Student: The target is the ATP-dependent Clp protease adapter protein ClpS from Actinomycetes.

Target sequence: MTTPVATEQTQVEPAGAEVGAEDSPWQTVVWNDPVNLMSYVTYVFQKLFGYSRDHATKLMLDVHHKGRATVSSGSREKVEADVTRLHAAGLWATMEKA

Starting antibody Fv, numbered sequentially along each chain: VH: DVQLQESGPSLVKPSQTLSLTCSVTGDVIKVNAWSWIRKFPGNRLEYMGYVEYSGSTNYNPSLKSRISITRDTSKNQYYLDLNSVTTEDTATYYCANYTKPYWGQGTLVTVSA VL: DIVLTQSPATLSVTPGNSVSLSCRASQSILTSLHWYQQKSHESPRLLIKYVSNLLSGIPSRFSGSGSGTDFTLSINSVETEDFGMYFCQQWTGSSTTFGGGTKLEIK

Predicted starting complex, target first:
Amino acid sequence: MTTPVATEQTQVEPAGAEVGAEDSPWQTVVWNDPVNLMSYVTYVFQKLFGYSRDHATKLMLDVHHKGRATVSSGSREKVEADVTRLHAAGLWATMEKA
Amino acid sequence: DVQLQESGPSLVKPSQTLSLTCSVTGDVIKVNAWSWIRKFPGNRLEYMGYVEYSGSTNYNPSLKSRISITRDTSKNQYYLDLNSVTTEDTATYYCANYTKPYWGQGTLVTVSA
Amino acid sequence: DIVLTQSPATLSVTPGNSVSLSCRASQSILTSLHWYQQKSHESPRLLIKYVSNLLSGIPSRFSGSGSGTDFTLSINSVETEDFGMYFCQQWTGSSTTFGGGTKLEIK
């Protein structure tokens, strides 16, 4: 994953096979929905993205308190798939360029 | 449960500013986006714009030069100002939670000399 | 600018029969298509979000399908309370528009 570190470069890291940050021009945005339970939203983020409960909870709280949150990023194709899966789970989701 | 109610004048003269208020009560979600939509005679719906809790706005480009949507979070009120109205602005005006399902009852505004 | 075209403009049906209403987008909107009902003297009511997700309290005779540019709202066995206007709406985050509506009326 990384070289040493990482001397002051804007690094990002870890875990899983990844491409560089320049390959994430798109973002998936989830919007607050007054009818979905907070625990359900957390569950969906864990199930679809494999996030830890703490990370999924942080994102859910951002959706609830800030009205929206970026929940994933990547290529256009990846983000289109993420948005579609979120729609199937009944969440309000859009995509936008980073 | 959330309740929305539009208020303001039912008659406005051409060239004046149309000003409406949306009052939100009940189980209010303070970090939501609230929008204005209007329905013309002939049943055409037009999205006008929304304001987020943060104050950030998004406006229909066709109205951008004439529209202002603002809010007062301490009163749970959202405001529409539409400048320089003409008879073509005669419509029923609704406020709504942007992701729905909540809508106000609508208020008919007639623009007439 | 994304234009939604609904057809037919008016659809006459005898209660008990089934109908389908069409909405076509001028460019792909993936699954970002929603359906509203508006009865006389009432506010619009969201029926279906994101093509096929029925909202709570909406009768199961309503269903939606489609993706990309072509979308359909279906009502199996129309009931008298179903008459009124039906609108599709798209929201892709950067824009939102409504279709021109289909009036569902008694035959």
């Amino acid at each position: 994953m990384t070289t040493p570190v990482a001397t002051e470069q804007t690094q990002v890291e870890p875990a899983g096979a990844e491409v560089g940050a320049e390959d994430s021009p798109w973002q998936t945005v989830v919007w607050n929905d007054p009818v979905n339970l907070m625990s359900y939203v957390t569950y969906v983020f864990q199930k679809l993205f494999g996030y830890s409960r703490d990370h999924a909870t942080k994102l859910m709280l951002d959706v609830h308190h800030k009205g929206r949150a970026t929940v994933s990023s990547g290529s256009r194709e990846k983000v289109e798939a993420d948005v579609t899966r979120l729609h199937a789970a009944g969440l309000w989701a859009t995509m936008e360029k980073a | 449960d959330v309740q929305l109610q539009e208020s303001g004048p039912s008659l406005v003269k051409p060239s004046q500013t149309l000003s409406l208020t949306c009052s939100v009560t009940g189980d209010v979600i303070k970090v939501n986006a609230w929008s204005w939509i209007r329905k013309f005679p002939g049943n055409r719906l037009e999205y006008m714009g929304y304001v987020e809790y943060s104050g950030s706005t998004n406006y229909n480009p066709s109205l951008k030069s004439r529209i202002s949507i603002t809010r007062d979070t301490s009163k749970n009120q959202y405001y529409l100002d539409l400048n320089s109205v003409t008879t073509e602005d005669t419509a029923t005006y609704y406020c709504a939670n942007y992701t729905k399902p909540y809508w106000g009852q609508g208020t008919l505004v007639t623009v007439s000399a | 600018d994304i234009v939604l075209t609904q057809s037919p403009a008016t659809l006459s049906v005898t209660p008990g029969n089934s109908v389908s209403l069409s909405c076509r987008a001028s460019q792909s909107i993936l699954t970002s298509l929603h359906w509203y009902q508006q009865k006389s003297h009432e506010s619009p009511r969201l029926l279906i979000k994101y093509v096929s997700n029925l909202l709570s309290g909406i009768p199961s005779r309503f269903s939606g399908s489609g993706s990309g540019t072509d979308f359909t709202l279906s009502i199996n066995s129309v009931e008298t309370e179903d008459f009124g206007m039906y609108f599709c709406q798209q929201w892709t985050g950067s824009s939102t528009t409504f279709g021109g509506g289909t009036k569902l009326e008694i035959k």

Tutor: The complexes are modeled, and the binding outcomes drawn from them are predictions, not measurements.

Student: True or false: the mutant with heavy Ile29→Ser, heavy Thr57→Pro and light Leu30→Gly binds less tightly than our starting template.

Tutor: True, predicted binding is far weaker, so the template stays. Light Leu30 rests against target Glu80, while neither heavy residue makes steady contact. Glycine removes that side chain, and both glycine and proline can alter loop shape, but the mutant cannot be placed reliably and the cause is unresolved.

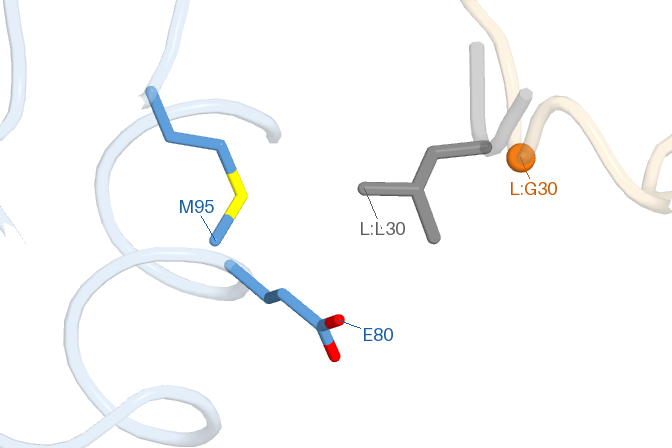
Light Leu30→Gly is overlaid on the template's pose near target Glu80 and Met95, with the old side chain gray, the new residue orange and the target's residues blue. Each close-up shows one of several predicted models, with close polar atoms joined by dashes; the text follows the consensus of the predictions, so the two can differ.

Student: Would light Ser32→Ile hurt how the binder sticks?

Tutor: Yes, it is predicted to hurt badly. This CDR-L1 serine only grazes target His87, and with isoleucine no convincing complex emerges. A branched, nonpolar side chain may fit poorly where a small hydroxyl sits.

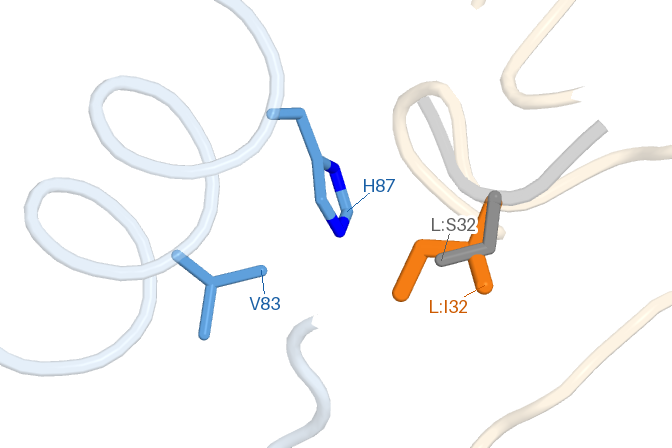
Light Ser32→Ile is shown with target Val83 and His87.

Student: Should I prioritize heavy Glu52→Asp?

Tutor: There is no particular reason to; predicted binding is about the same. The CDR-H2 glutamate forms a salt bridge with target Arg68, which the shorter aspartate loses. The bridge seems dispensable, though the template keeps glutamate.

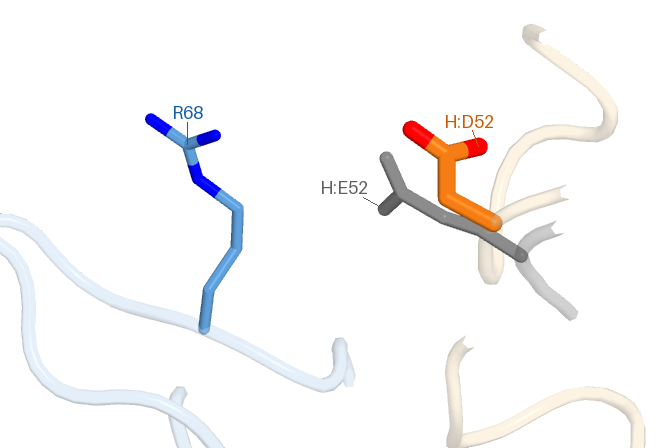
Heavy Glu52→Asp is shown with target Arg68.

Student: Does heavy Thr99→Pro weaken or strengthen the grip?

Tutor: It strengthens the predicted grip, and this mutant becomes the template. Threonine in CDR-H3 lies against target Trp92, whereas proline meets both target Trp31 and Trp92. Neighboring heavy Lys100 also gains a hydrogen bond to the backbone of target Asn32 and contact with target Asp33. Proline's ring suits aromatic surfaces and may hold the loop in a helpful shape.

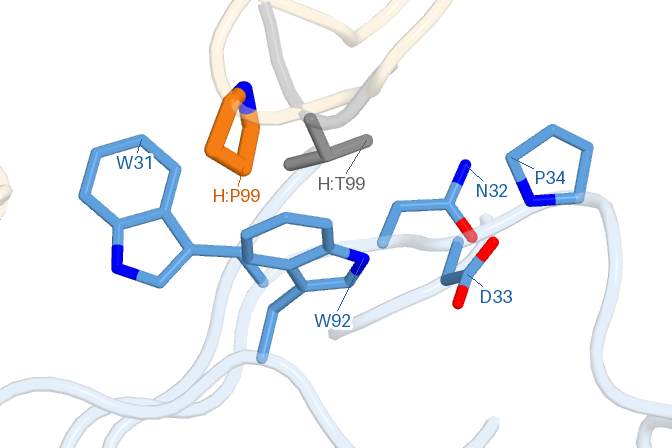
Heavy Thr99→Pro appears among target Trp31, Asn32, Asp33 and Trp92.

Student: Is binding preserved, improved or reduced after heavy Val31→Trp, heavy Glu52→Thr and light Leu30→Ile?

Tutor: It is predicted to be reduced. In CDR-H1, valine touches target His65 and Gly67, but tryptophan keeps only His65. Threonine loses the bridge to target Arg68, while isoleucine still meets target Glu80. Since aspartate loses that bridge harmlessly, the bulky tryptophan is a suspect, but its effect is not isolated.

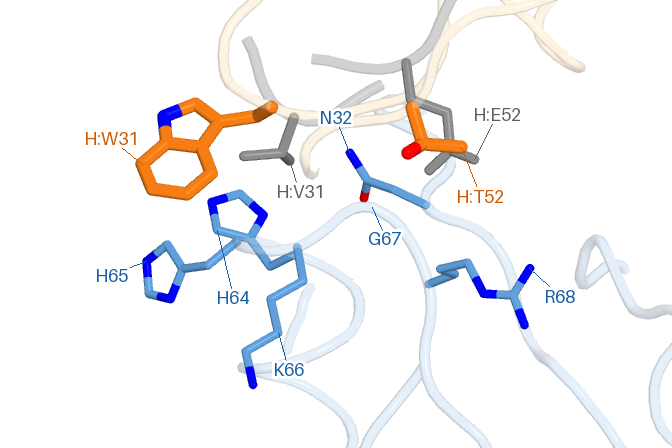
Heavy Val31→Trp and Glu52→Thr appear with target His65, Gly67 and Arg68.

Student: Is light Asn53→Arg an improvement or a regression?

Tutor: Neither; modeled binding is on par, and asparagine stays. This CDR-L2 position trades a hydrogen bond to the backbone of target His87 for one to Ala88, and adds packing against target Gly90. The heavy chain gains contact with target Trp31 but gives up others, so the changes may cancel.

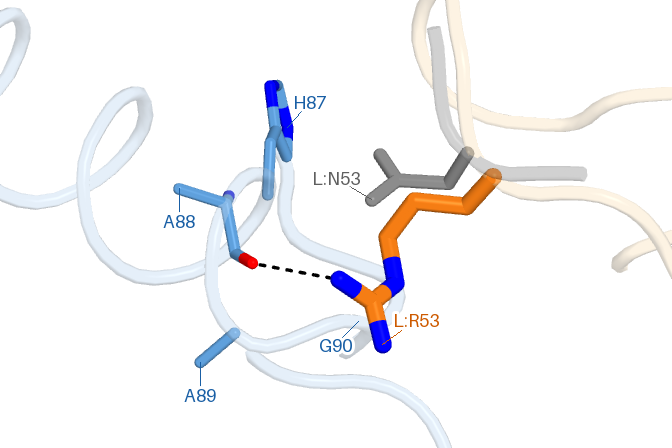
Light Asn53→Arg is shown beside target His87, Ala88 and Gly90.

Student: True or false: light Leu30→Met with light Lys49→Met binds less tightly than the template.

Tutor: True, and by a large predicted margin. Light Lys49, a framework residue, forms a salt bridge with target Asp33, hydrogen-bonds to the backbone of Gly90, and lies against Gly90 and Trp92. Methionine lacks the charged tip for those polar contacts. That is a plausible cause, but the leucine beside target Glu80 changes too, and the mutant's placement is uncertain.

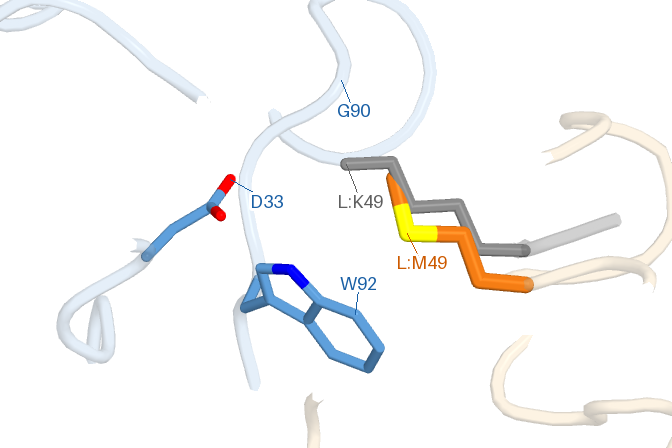
Light Lys49→Met is shown with target Asp33, Gly90 and Trp92.

Student: Would light Ser32→His with light His34→Trp hurt binding?

Tutor: Yes, a severe loss is predicted. In the template, light Ser32 brushes target His87 and light His34 sits against target Trp92. Enlarging both may crowd this patch, although there is no dependable mutant complex to confirm it.

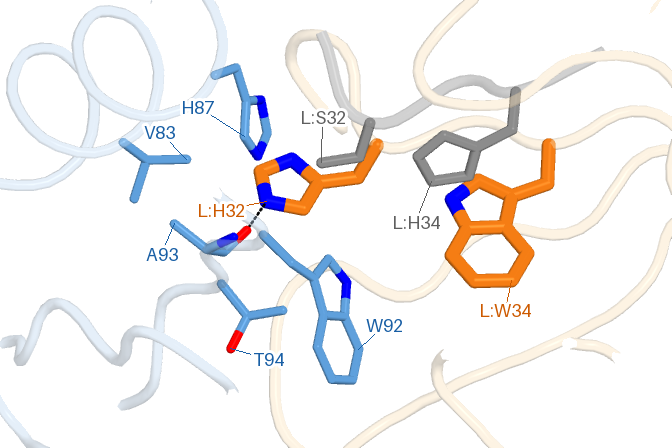
Light Ser32→His and His34→Trp appear near target Val83, His87 and Trp92.

Student: Should I prioritize heavy Pro101→Arg with light Trp91→Arg?

Tutor: Not especially; expected binding hardly changes, so the template stands. Light Trp91 in CDR-L3 contacts target Trp31, Trp92 and Thr94. Arginine there keeps Trp92 and forms a salt bridge with target Asp33. The binder shifts, gaining packing elsewhere but losing the bridge to target Arg68, apparently an even trade. Neither residue at heavy 101 makes lasting contact.

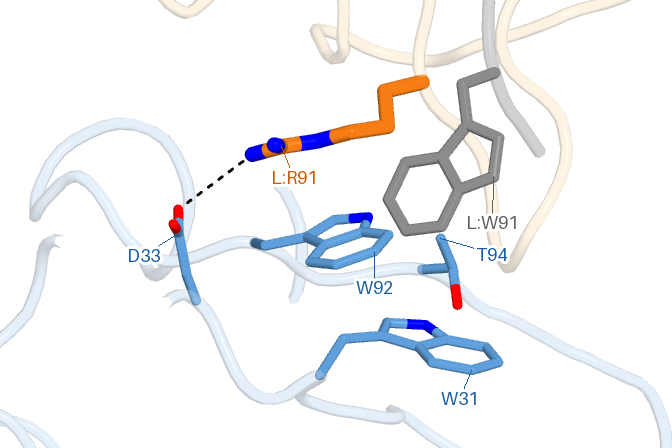
Light Trp91→Arg appears among target Trp31, Asp33, Trp92 and Thr94.

Student: Do heavy Lys100→Arg, light Leu30→Trp and light Thr31→Phe weaken or strengthen the grip?

Tutor: They greatly weaken the predicted grip, leaving no trustworthy binding arrangement. In the template, the lysine engages target Asn32, Asp33 and Pro34, the leucine meets target Glu80, and the threonine hydrogen-bonds to target His87. Phenylalanine's side chain cannot make that bond, and two new aromatics may overfill CDR-L1, but the three effects cannot be separated.

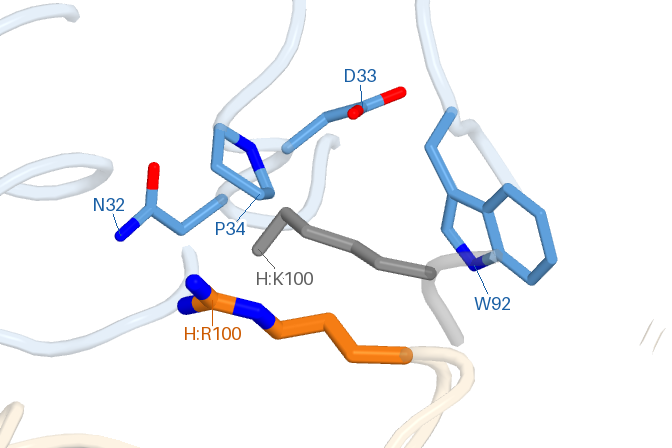
Heavy Lys100→Arg is shown with target Asn32, Asp33, Pro34 and Trp92.

Student: Is binding preserved, improved or reduced after heavy Pro101→Ala and light Ser32→Tyr?

Tutor: Reduced, according to the prediction. Tyrosine packs against target Val83 and His87, going beyond serine's faint touch, and heavy 101 remains out of steady contact. However, heavy Val31 loses target Gly67, and heavy Lys100 loses target Asn32 and Asp33. Accommodating the ring may cost more than the mutant's new contacts repay, though alanine could also matter.

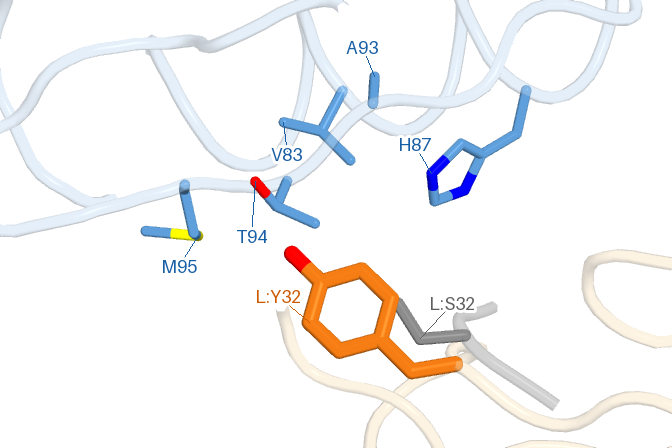
Light Ser32→Tyr is shown near target Val83 and His87.

Student: Is heavy Val31→Ser with light Tyr50→Asn an improvement or a regression?

Tutor: It is a large predicted improvement, and becomes the template. Serine only skims the target around His65 and Gly67, where valine packs. In CDR-L2, asparagine keeps tyrosine's contact with target His87, gives up Trp92, and hydrogen-bonds to the backbone of target Leu91 instead of Ala93. Heavy Tyr98 gains target Trp31, while some other contacts disappear. Smaller polar residues may let the surfaces settle together, but neither mutation can take sole credit.

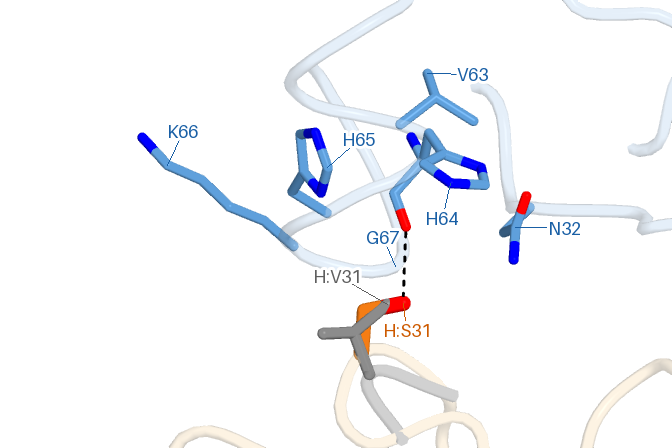
Heavy Val31→Ser appears with target Asn32, His64, His65 and Gly67.

Student: True or false: combining heavy Ser31→Val, heavy Lys100→Gln and light Asn50→Tyr loosens binding.

Tutor: True, modeled binding is weaker. Tyrosine recovers target Trp92 and Ala93, valine finds no stable contact, and glutamine exchanges lysine's packing against target Asp33 and Pro34 for a glancing touch on Trp92. Two of these mutations undo the preceding pair, which fits a preference for the smaller residues, but glutamine's effect is unknown.

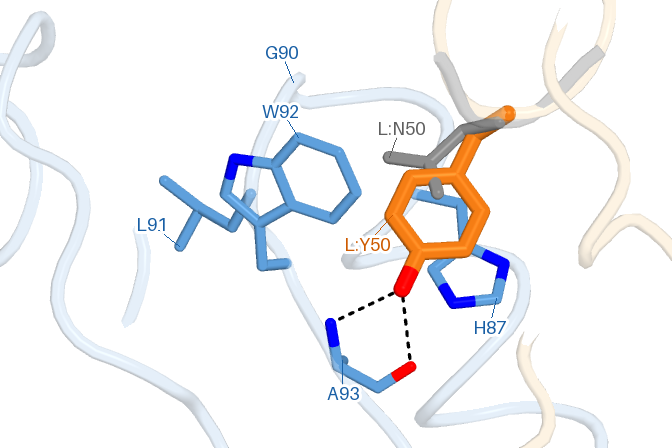
Light Asn50→Tyr is shown with target His87, Leu91, Trp92 and Ala93.

Student: Would light His34→Val with light Asn50→Ile hurt binding?

Tutor: Yes, it is expected to hurt a great deal. Valine still meets target Trp92, and isoleucine lies against target His87 and Gly90. But asparagine's hydrogen bond to the backbone of target Leu91 is gone, as is light Lys49's to target Gly90. Nonpolar packing seems a poor substitute along this stretch of backbone.

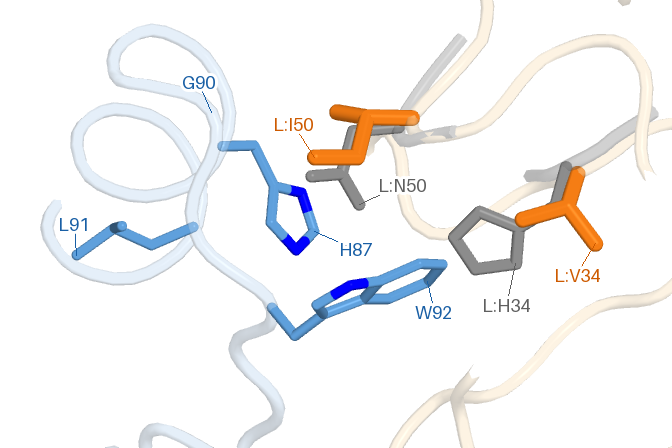
Light Asn50→Ile and His34→Val appear with target His87, Gly90, Leu91 and Trp92.

Student: Should I prioritize light Asn50→Gln?

Tutor: No, predicted binding falls. Glutamine keeps asparagine's contacts, reaches target Trp92, and adds hydrogen bonds to target His87 and the Ala93 backbone, although heavy Tyr98 loses target Trp31. The contacts do not readily explain the drop; perhaps the longer side chain spoils the overall fit.

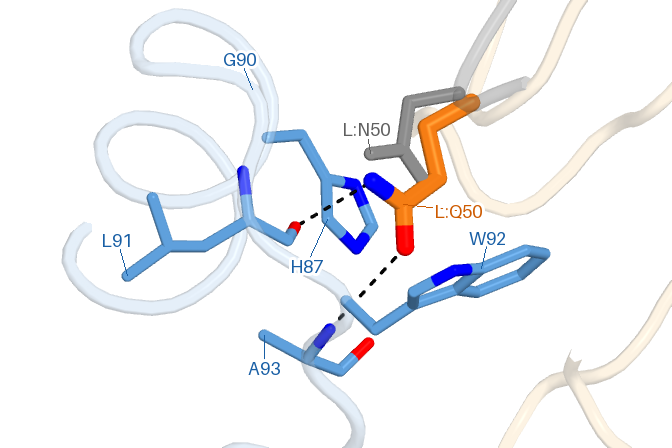
Light Asn50→Gln is shown beside target His87, Leu91, Trp92 and Ala93.

Student: Does heavy Ser31→Pro weaken or strengthen the grip?

Tutor: Neither; the computed grip is essentially unchanged, and serine stays. Both residues lightly brush target Asn32, His64, His65 and Gly67, suggesting that either compact side chain fits. Heavy Tyr98 again loses target Trp31, here without evident cost.

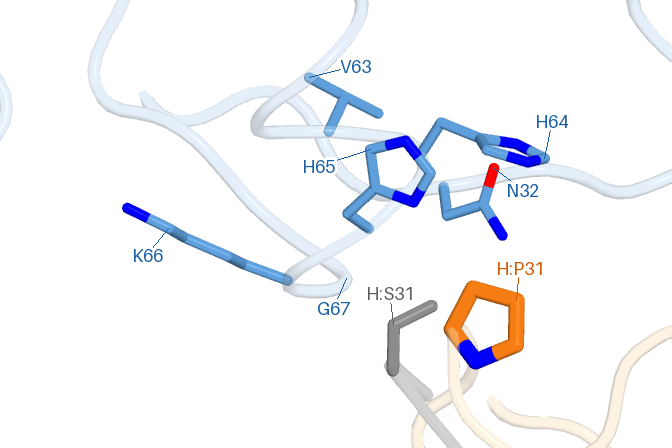
Heavy Ser31→Pro appears near target Asn32, His64, His65 and Gly67.

Student: Is binding preserved, improved or reduced after heavy Val28→Ser, Tyr98→His and Pro101→Val?

Tutor: It is predicted to improve, and all three enter the template. Histidine keeps tyrosine's contact with target Trp31, Val101 just reaches target Trp92, and position 28 still has no steady partner. Elsewhere, heavy Ser31 and Asn32 gain hydrogen bonds to the backbone of target His65 and Lys66, respectively, and heavy Tyr102 meets target Pro34. The benefit may come indirectly through loop positioning, and cannot be assigned to one mutation.

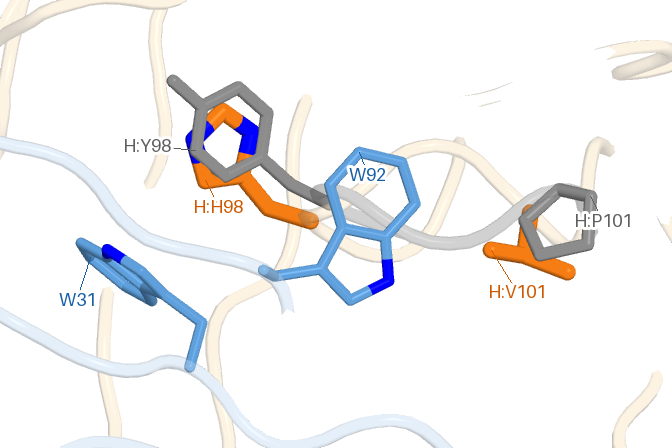
Heavy Tyr98→His and Pro101→Val are shown with target Trp31 and Trp92.

Student: Is heavy Glu52→Gln with light Lys49→Thr an improvement or a regression?

Tutor: It is a large predicted regression. Glutamine reduces the salt bridge with target Arg68 to a faint contact. Threonine keeps target Trp92 but loses the Asp33 bridge and the Gly90 contacts. Because the Arg68 bridge seems dispensable in other mutants, losing the lysine is the likelier cause.

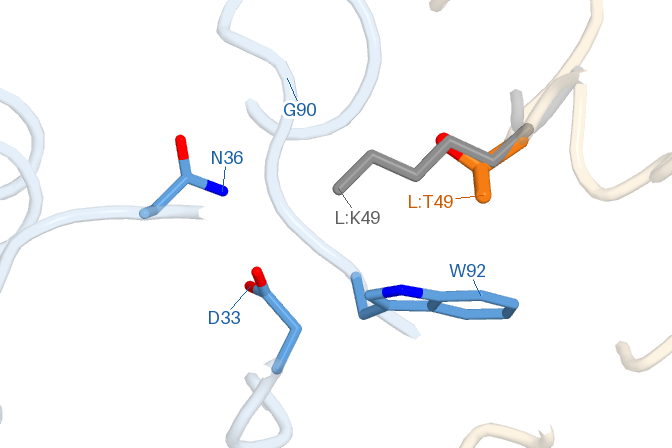
Light Lys49→Thr appears with target Asp33, Gly90 and Trp92.

Student: Which design is best overall?

Tutor: The current template, which is predicted to bind far better than the start and has a confidently modeled interface. It carries heavy Val28→Ser, Val31→Ser, Tyr98→His, Thr99→Pro and Pro101→Val, plus light Tyr50→Asn.

Its sequence: VH: DVQLQESGPSLVKPSQTLSLTCSVTGDSIKSNAWSWIRKFPGNRLEYMGYVEYSGSTNYNPSLKSRISITRDTSKNQYYLDLNSVTTEDTATYYCANHPKVYWGQGTLVTVSA VL: DIVLTQSPATLSVTPGNSVSLSCRASQSILTSLHWYQQKSHESPRLLIKNVSNLLSGIPSRFSGSGSGTDFTLSINSVETEDFGMYFCQQWTGSSTTFGGGTKLEIK

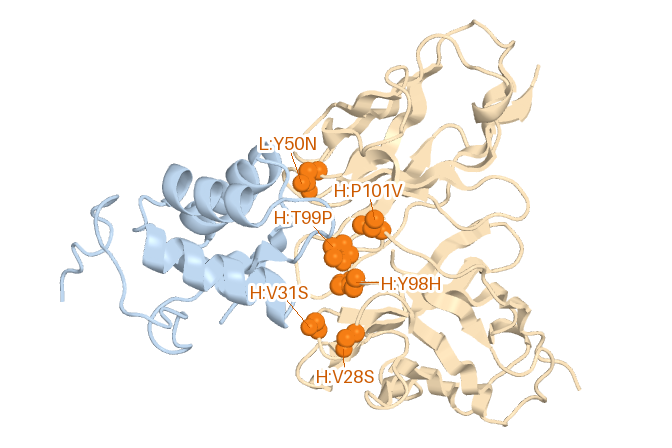
The whole final complex shows the target in pale blue, the binder in pale orange and the side chains that differ from the start as orange spheres.

Student: What does this target want from a binder?

Tutor: The predictions favor rings against target Trp31 and Trp92, supplied by heavy Pro99 and His98 and light His34 and Trp91, with the proline's benefit best established. Nearby, they favor well-placed polar groups: lysine at light 49 for target Asp33 and the Gly90 backbone, asparagine at light 50 for the target Leu91 backbone, and probably threonine at light 31 for target His87. Small residues appear to suit heavy 31 and light 32, while the salt bridge to target Arg68 looks optional.

They argue against removing light 49's charge, making light 50 longer or nonpolar, and adding bulk to CDR-L1, though much of that evidence comes from combined mutations. Extra contacts alone do not ensure better predicted binding.